Engineer: The target is an archaeal Lrp/AsnC family transcriptional regulator: MMTMGSDMEQALTALYGEDQVAAVITLKVDTKEADRIATEIAKFDVVYDVYLVTGDTDIVAKARFKNYKGLKDFVLSSLAPISGIKDTKTLMVVTTYKEGGQSRAQS

The starting nanobody, numbered sequentially along its chain, is: QVQLQESGGGLVQPGGSLRLSCAASGRISSSDISSWFRQAPGKEREFVAVAQWSIGKAFYADSVQGRFTVSRDDAKNTVYLQMNSLKPEDTAVYYCAILEMRYINDMTVYWGQGTQVTVSS

The two are predicted to dock like this:
Amino acid sequence: MMTMGSDMEQALTALYGEDQVAAVITLKVDTKEADRIATEIAKFDVVYDVYLVTGDTDIVAKARFKNYKGLKDFVLSSLAPISGIKDTKTLMVVTTYKEGGQSRAQS
Amino acid sequence: QVQLQESGGGLVQPGGSLRLSCAASGRISSSDISSWFRQAPGKEREFVAVAQWSIGKAFYADSVQGRFTVSRDDAKNTVYLQMNSLKPEDTAVYYCAILEMRYINDMTVYWGQGTQVTVSS
Repeated sequence: MMTMGSDMEQALTALYGEDQVAAVITLKVDTKEADRIATEIAKFDVVYDVYLVTGDTDIVAKARFKNYKGLKDFVLSSLAPISGIKDTKTLMVVTTYKEGGQSRAQS
Repeated sequence: QVQLQESGGGLVQPGGSLRLSCAASGRISSSDISSWFRQAPGKEREFVAVAQWSIGKAFYADSVQGRFTVSRDDAKNTVYLQMNSLKPEDTAVYYCAILEMRYINDMTVYWGQGTQVTVSS
């Protein structure tokens, strides 16, 4: 995989820089560490939902950020250091259709 | 693998217009990020425009705001850059780029080979 250049990061920052960005984050973790890790993730102010789930992943979290830089910094500086995480996949939310039981206007 | 080919460059007088095309050989999703960059002689490559069609957003460098517009034709798998009110400082090789984002830490950037735009009397 080729490293993304600084000019492409500039383009992403321009595209998302003034809008709140949201992410769905899935984490595979050591099973015996799952409760501890979920509890740690729940303490971050940017994270508004955290679940232990069945299936091919262990923890699903939902987070909101002021901008793309905030999302990137959270993944690299806040999630990455947590011991016991085996894999993290961060899905950037493109459009929110419904949240918290309420429909959202598309922007 | 997606291959990108720019076309539509050329020599134009100040105040003139050109439309650049970026034809993709593979599928481009509406959630992929389309962008244009340019590089003038002796300068670093700089951002010109970026769009994500699925969210209906486009942003432009300050130097081209109001003069350049990105668009696309889904049927032709082609992205366009309409350049109006061209100035000598717009002279550069223009590059199309497509960012395929699977996850935040799993992105692929495809680059075109560039097309020359020269704005001169």

Analyst: All structures and binding effects here are computed predictions, not measurements.

Engineer: What does D106E do in the binder's CDR3?

Analyst: Computed binding stays about level. D106 has no lasting contact, whereas the longer glutamate reaches a salt bridge with target K89. Nearby, binder N105 gains a hydrogen bond to the backbone of target T88, but binder I33 loses target Y16. The starting design remains the current lead.

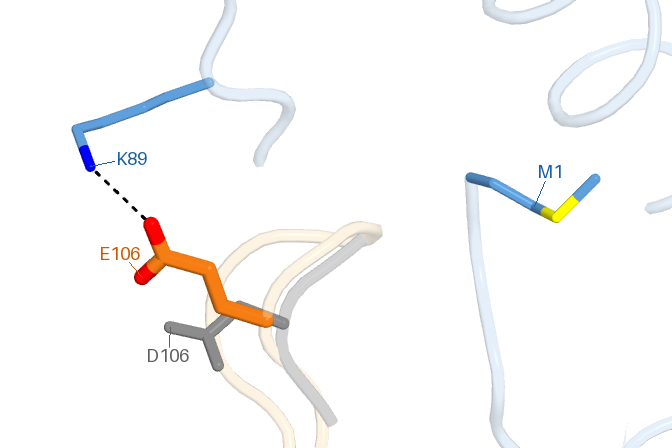
D106E near target M1 and K89, with the old side chain gray, the new one orange and target residues blue. Each close-up shows one of several predicted models, with close polar atoms joined by dashes; a bond that most other predictions lack is treated as absent in the text.

Engineer: And I104L, in the same loop?

Analyst: Predicted binding is essentially unchanged, so the mutation is not kept. Isoleucine rests against target L71, T90 and M92, with a backbone hydrogen bond to T90. Leucine preserves these and adds Y68 and K72. Either hydrophobic shape seems to fit.

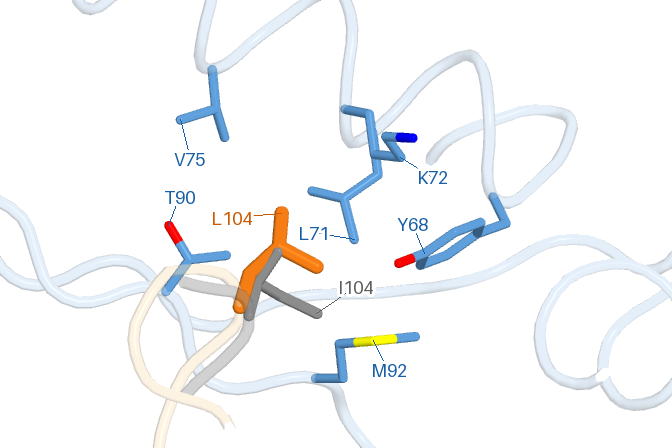
I104L among target Y68, L71, K72, V75, T90 and M92.

Engineer: What about K57R in CDR2?

Analyst: It makes no real difference to computed binding, and lysine stays. Both positive side chains form a salt bridge with target D19, and arginine's extra contact with that residue apparently adds little.

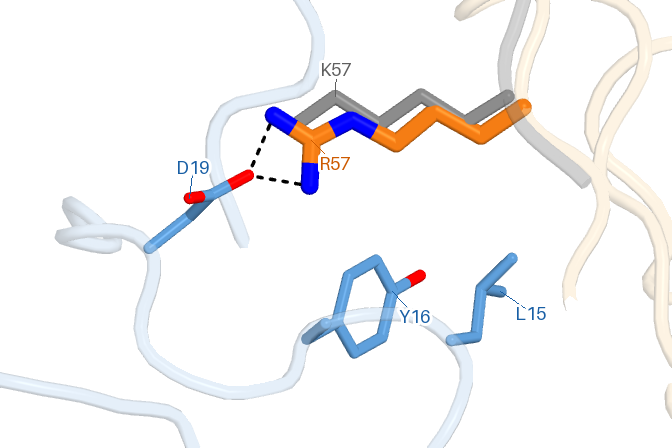
K57R beside target L15, Y16 and D19.

Engineer: How does V50W+K57Y fare, both in CDR2?

Analyst: It is predicted to weaken binding, and no reliable complex emerges. Tryptophan may be too bulky where valine meets the target helix at A11 and L15, and tyrosine lacks the charge to pair with target D19. Either could be responsible.

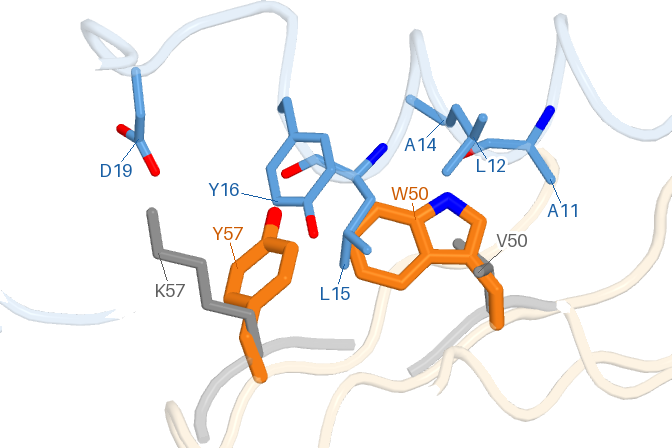
V50W+K57Y overlaid on the lead's pose, near target A11, L15, Y16 and D19.

Engineer: Suppose the candidate is S35E+K57Y+Y103N, spanning all three CDRs.

Analyst: Computed binding goes down, and the binder's placement is uncertain. Glutamate brings charge where serine grazes the hydrophobic target M8, tyrosine again forfeits the salt bridge, and asparagine removes a ring lying against target K89 and L91. Their effects cannot be separated.

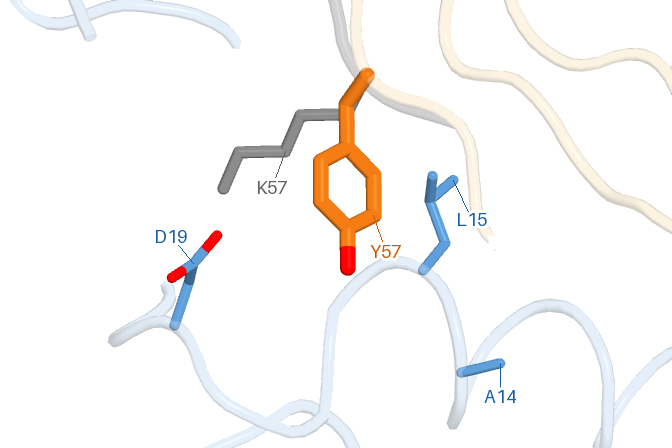
K57Y overlaid on the lead's pose, near target A14, L15 and D19.

Engineer: What happens with A97G, at the base of CDR3?

Analyst: Predicted binding holds roughly steady, and the current lead stands. Alanine and glycine both only brush target M8, so the methyl group seems dispensable. Binder S35 gains contact with M8 as F37 loses it, and I33 slips off target Y16.

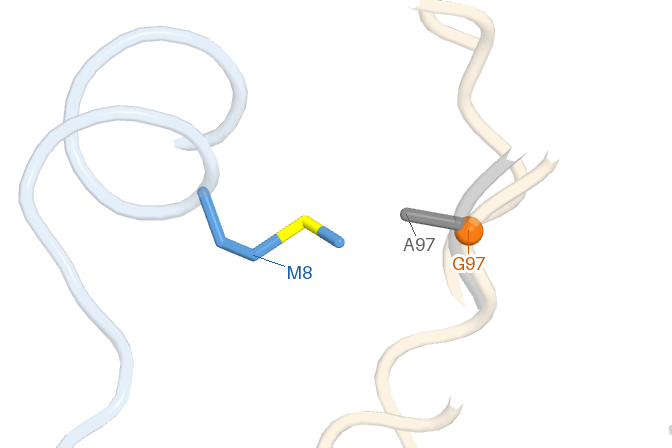
A97G next to target M8.

Engineer: And S31T+W53F+M101I, one in each CDR?

Analyst: This candidate is predicted to bind more tightly and becomes the current lead. Threonine's added methyl may help, since T31 meets target V94 where serine had no stable contact. Neither ring at 53 engages the target steadily. Position 101 trades contact with target M92 for a light touch on L12, and binder F59 loses target L15. No single mutation can take the credit.

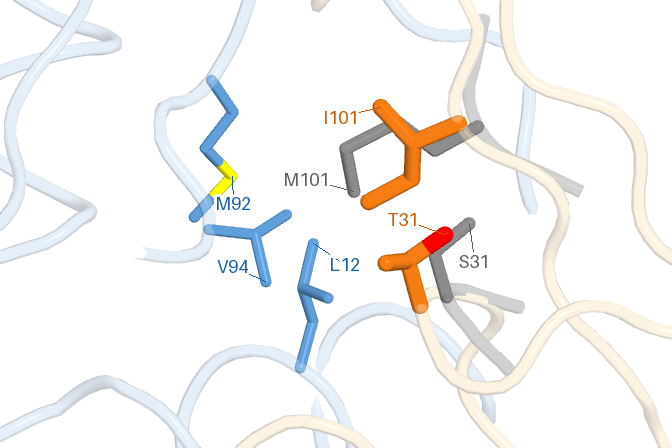
M101I and S31T with target L12, M92 and V94.

Engineer: What does V50F do on that background?

Analyst: Computed binding drops. The ring keeps valine's contacts with target A11 and L15 and adds Q10, but binder F47 loses target A11, while L99 and M107 lose target M4. The bulk probably displaces the target helix, so valine stays.

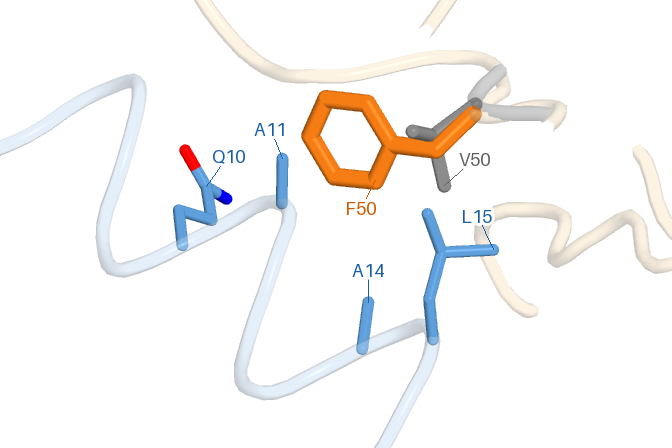
V50F against target Q10, A11, A14 and L15.

Engineer: How about S35L+A97W, in CDR1 and CDR3?

Analyst: The pair is predicted to bind more weakly. Both original residues just skim target M8. Leucine now meets target A11, and tryptophan meets M4 and D7, but binder F37, F47 and L99 lose M8, A11 and M4 respectively. Filling this space seems to crowd out existing contacts.

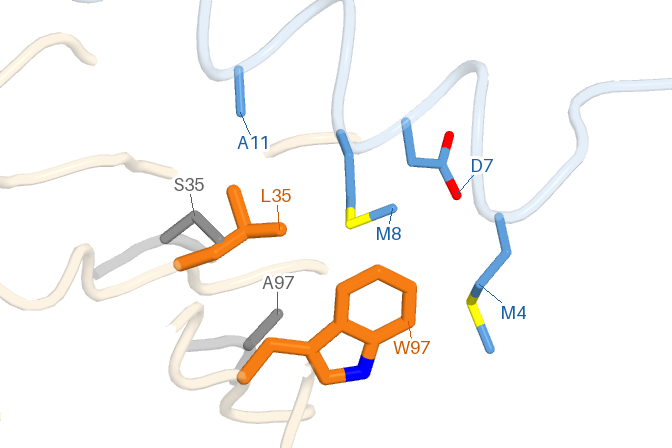
A97W and S35L with target M4, D7, M8 and A11.

Engineer: What comes of R102N+Y103F in CDR3?

Analyst: Predicted binding weakens, with no dependable binding position. R102 only grazes target L91, while Y103 lies along the target strand at K89, T90 and L91. Losing the charge or the hydroxyl might matter, but the old contacts don't say which.

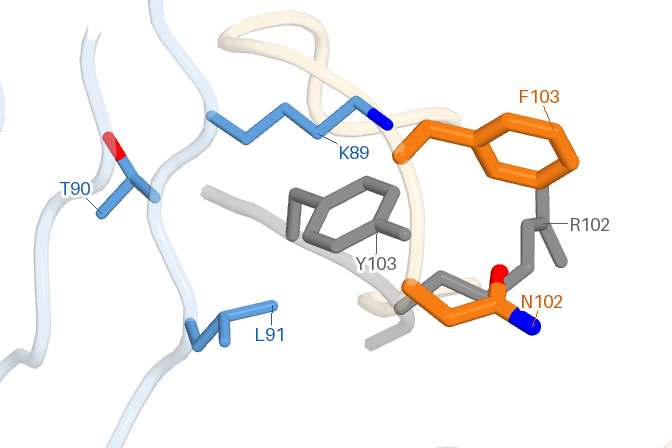
Y103F and R102N near target K89, T90 and L91.

Engineer: And L99N+Y103F, also in CDR3?

Analyst: Computed binding falls sharply, and the arrangement is unresolved. L99 nestles among target M4, M8 and L12, a hydrophobic patch ill suited to polar asparagine. That plausibly explains the steeper drop, though Y103F is never tested alone.

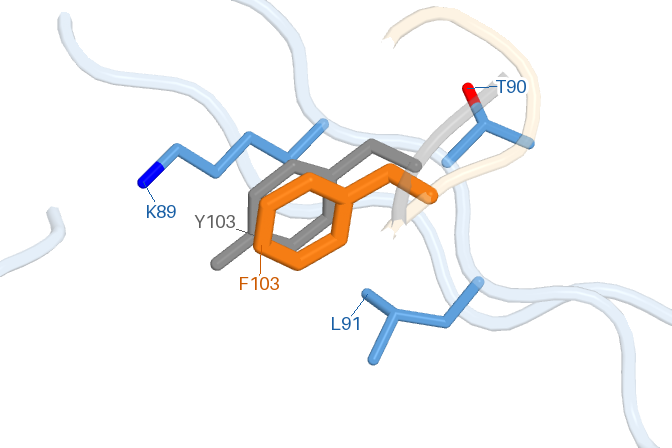
Y103F beside target K89, T90 and L91.

Engineer: What about S35L+A51M+I104H, across the three CDRs?

Analyst: It is predicted to weaken binding greatly, without a trustworthy complex. Larger side chains replace S35 and A51, which lightly touch target M8 and L15, and a polar ring replaces the isoleucine against target L71 and M92. Crowding and polarity could both contribute.

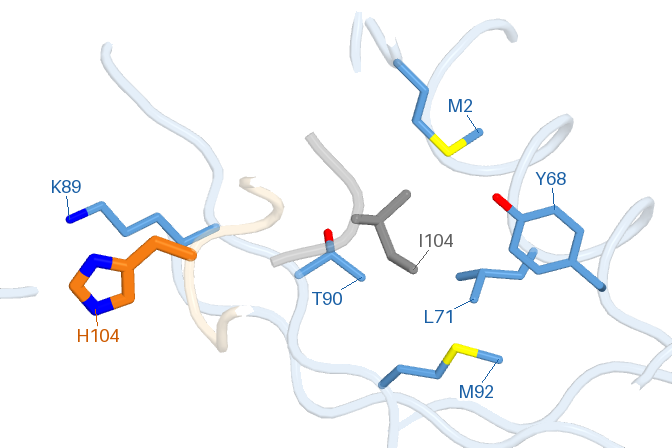
I104H overlaid on the lead's pose, near target Y68, L71, T90 and M92.

Engineer: How does I104L+V109A do in CDR3?

Analyst: Computed binding goes up, making this the current lead. L104 keeps target L71 and the T90 backbone bond, exchanging M92 for Y68, K72 and V75. Alanine at 109 mostly withdraws from target M8, and binder framework W111 gains that contact. I104L alone was neutral earlier, so the gain may depend on V109A or the changed background.

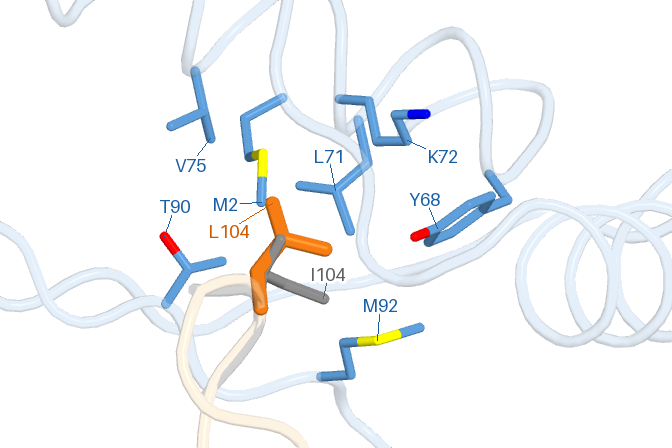
I104L among target Y68, L71, K72, V75, T90 and M92.

Engineer: What does the charge reversal E100K do in CDR3?

Analyst: It is predicted to strengthen binding and is carried forward. Neither glutamate nor lysine holds a contact with the target, so the contacts don't explain the gain. Longer-range electrostatics or a change in loop shape is possible.

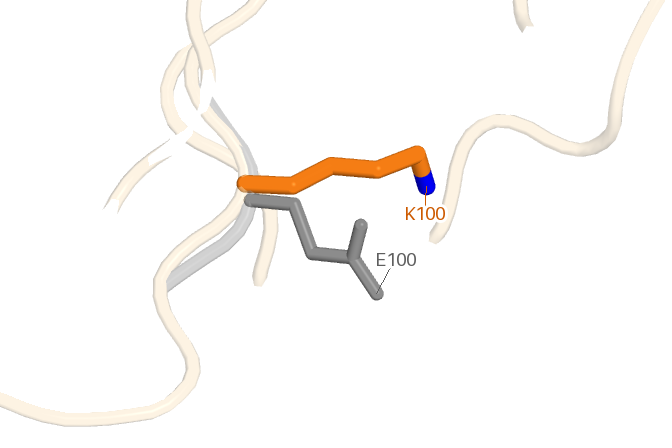
E100K, with no target residue close enough to draw.

Engineer: And D106G+M107V+T108Y, further along that loop?

Analyst: This candidate is predicted to bind far more weakly, and its position is unclear. M107 reaches target M4 and L12, which the shorter valine may not manage. D106 has no regular partner and T108 merely brushes target M1, but glycine could loosen the loop and tyrosine could crowd it.

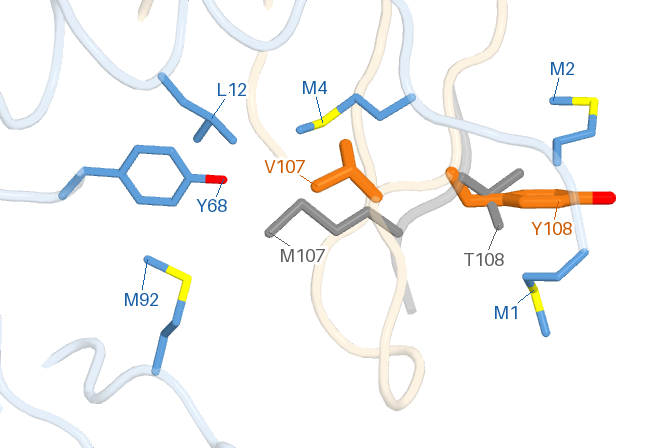
M107V and T108Y overlaid on the lead's pose, near target M1, M4, L12 and M92.

Engineer: What about F59P+R102K, in CDR2 and CDR3?

Analyst: Computed binding rises, and both join the current lead. Phenylalanine meets target A14, whereas compact proline meets L15 too. K102 grazes target L91, where arginine had no consistent contact in the previous lead. Binder I33, F47 and Q52 gain target Y16, A14 and L15 respectively, while K57 loses some packing against D19 but keeps the salt bridge. The helix may seat better, though neither mutation is isolated.

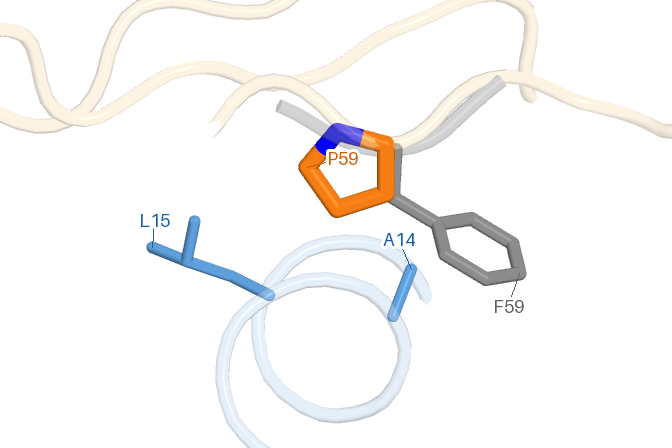
F59P against target A14 and L15.

Engineer: Which design comes out best overall?

Analyst: That one, carrying S31T+W53F+F59P+E100K+M101I+R102K+I104L+V109A. It is predicted to bind far more tightly than the start, with a confidently modelled interface: QVQLQESGGGLVQPGGSLRLSCAASGRISSTDISSWFRQAPGKEREFVAVAQFSIGKAPYADSVQGRFTVSRDDAKNTVYLQMNSLKPEDTAVYYCAILKIKYLNDMTAYWGQGTQVTVSS

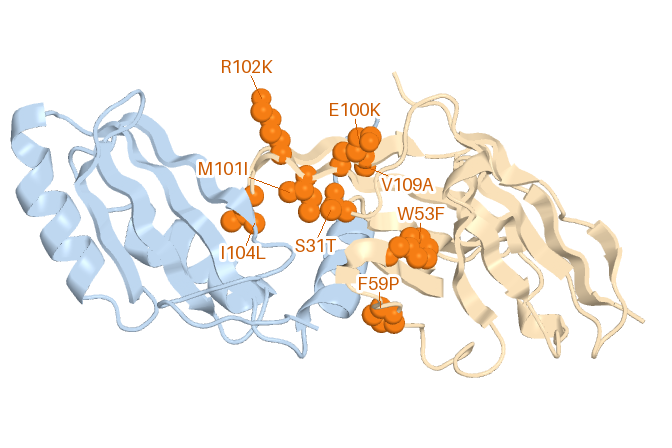
The final complex, with the target pale blue, the binder pale orange and side chains that differ from the start as orange spheres.

Engineer: So what does this target want from a binder?

Analyst: The predictions favor a close hydrophobic fit around target M4 and the helix running through M8, A11, L12 and L15. The binder supplies aromatic F37, F47 and W111, nonpolar I33, L99 and M107, and compact V50 and P59. Positive R45 and K57 pair with target D7 and D19, and Q52 hydrogen-bonds to target Y16.

Along the target's strand and adjoining loop, they favor binder Y103 over K89 to L91, I101 at M92, and T31 and I55 at V94. Binder 104 suits a branched hydrophobic residue that lies against target L71 and keeps the backbone bond to T90. Lysine is preferred to glutamate at binder 100, for unclear reasons.

They argue against a large ring at binder 50. More tentatively, since these mutations came in groups, avoid bulk at 35 and 97, polar residues at 99 and 104, shortening M107, replacing Y103, and losing the positive charge at 57.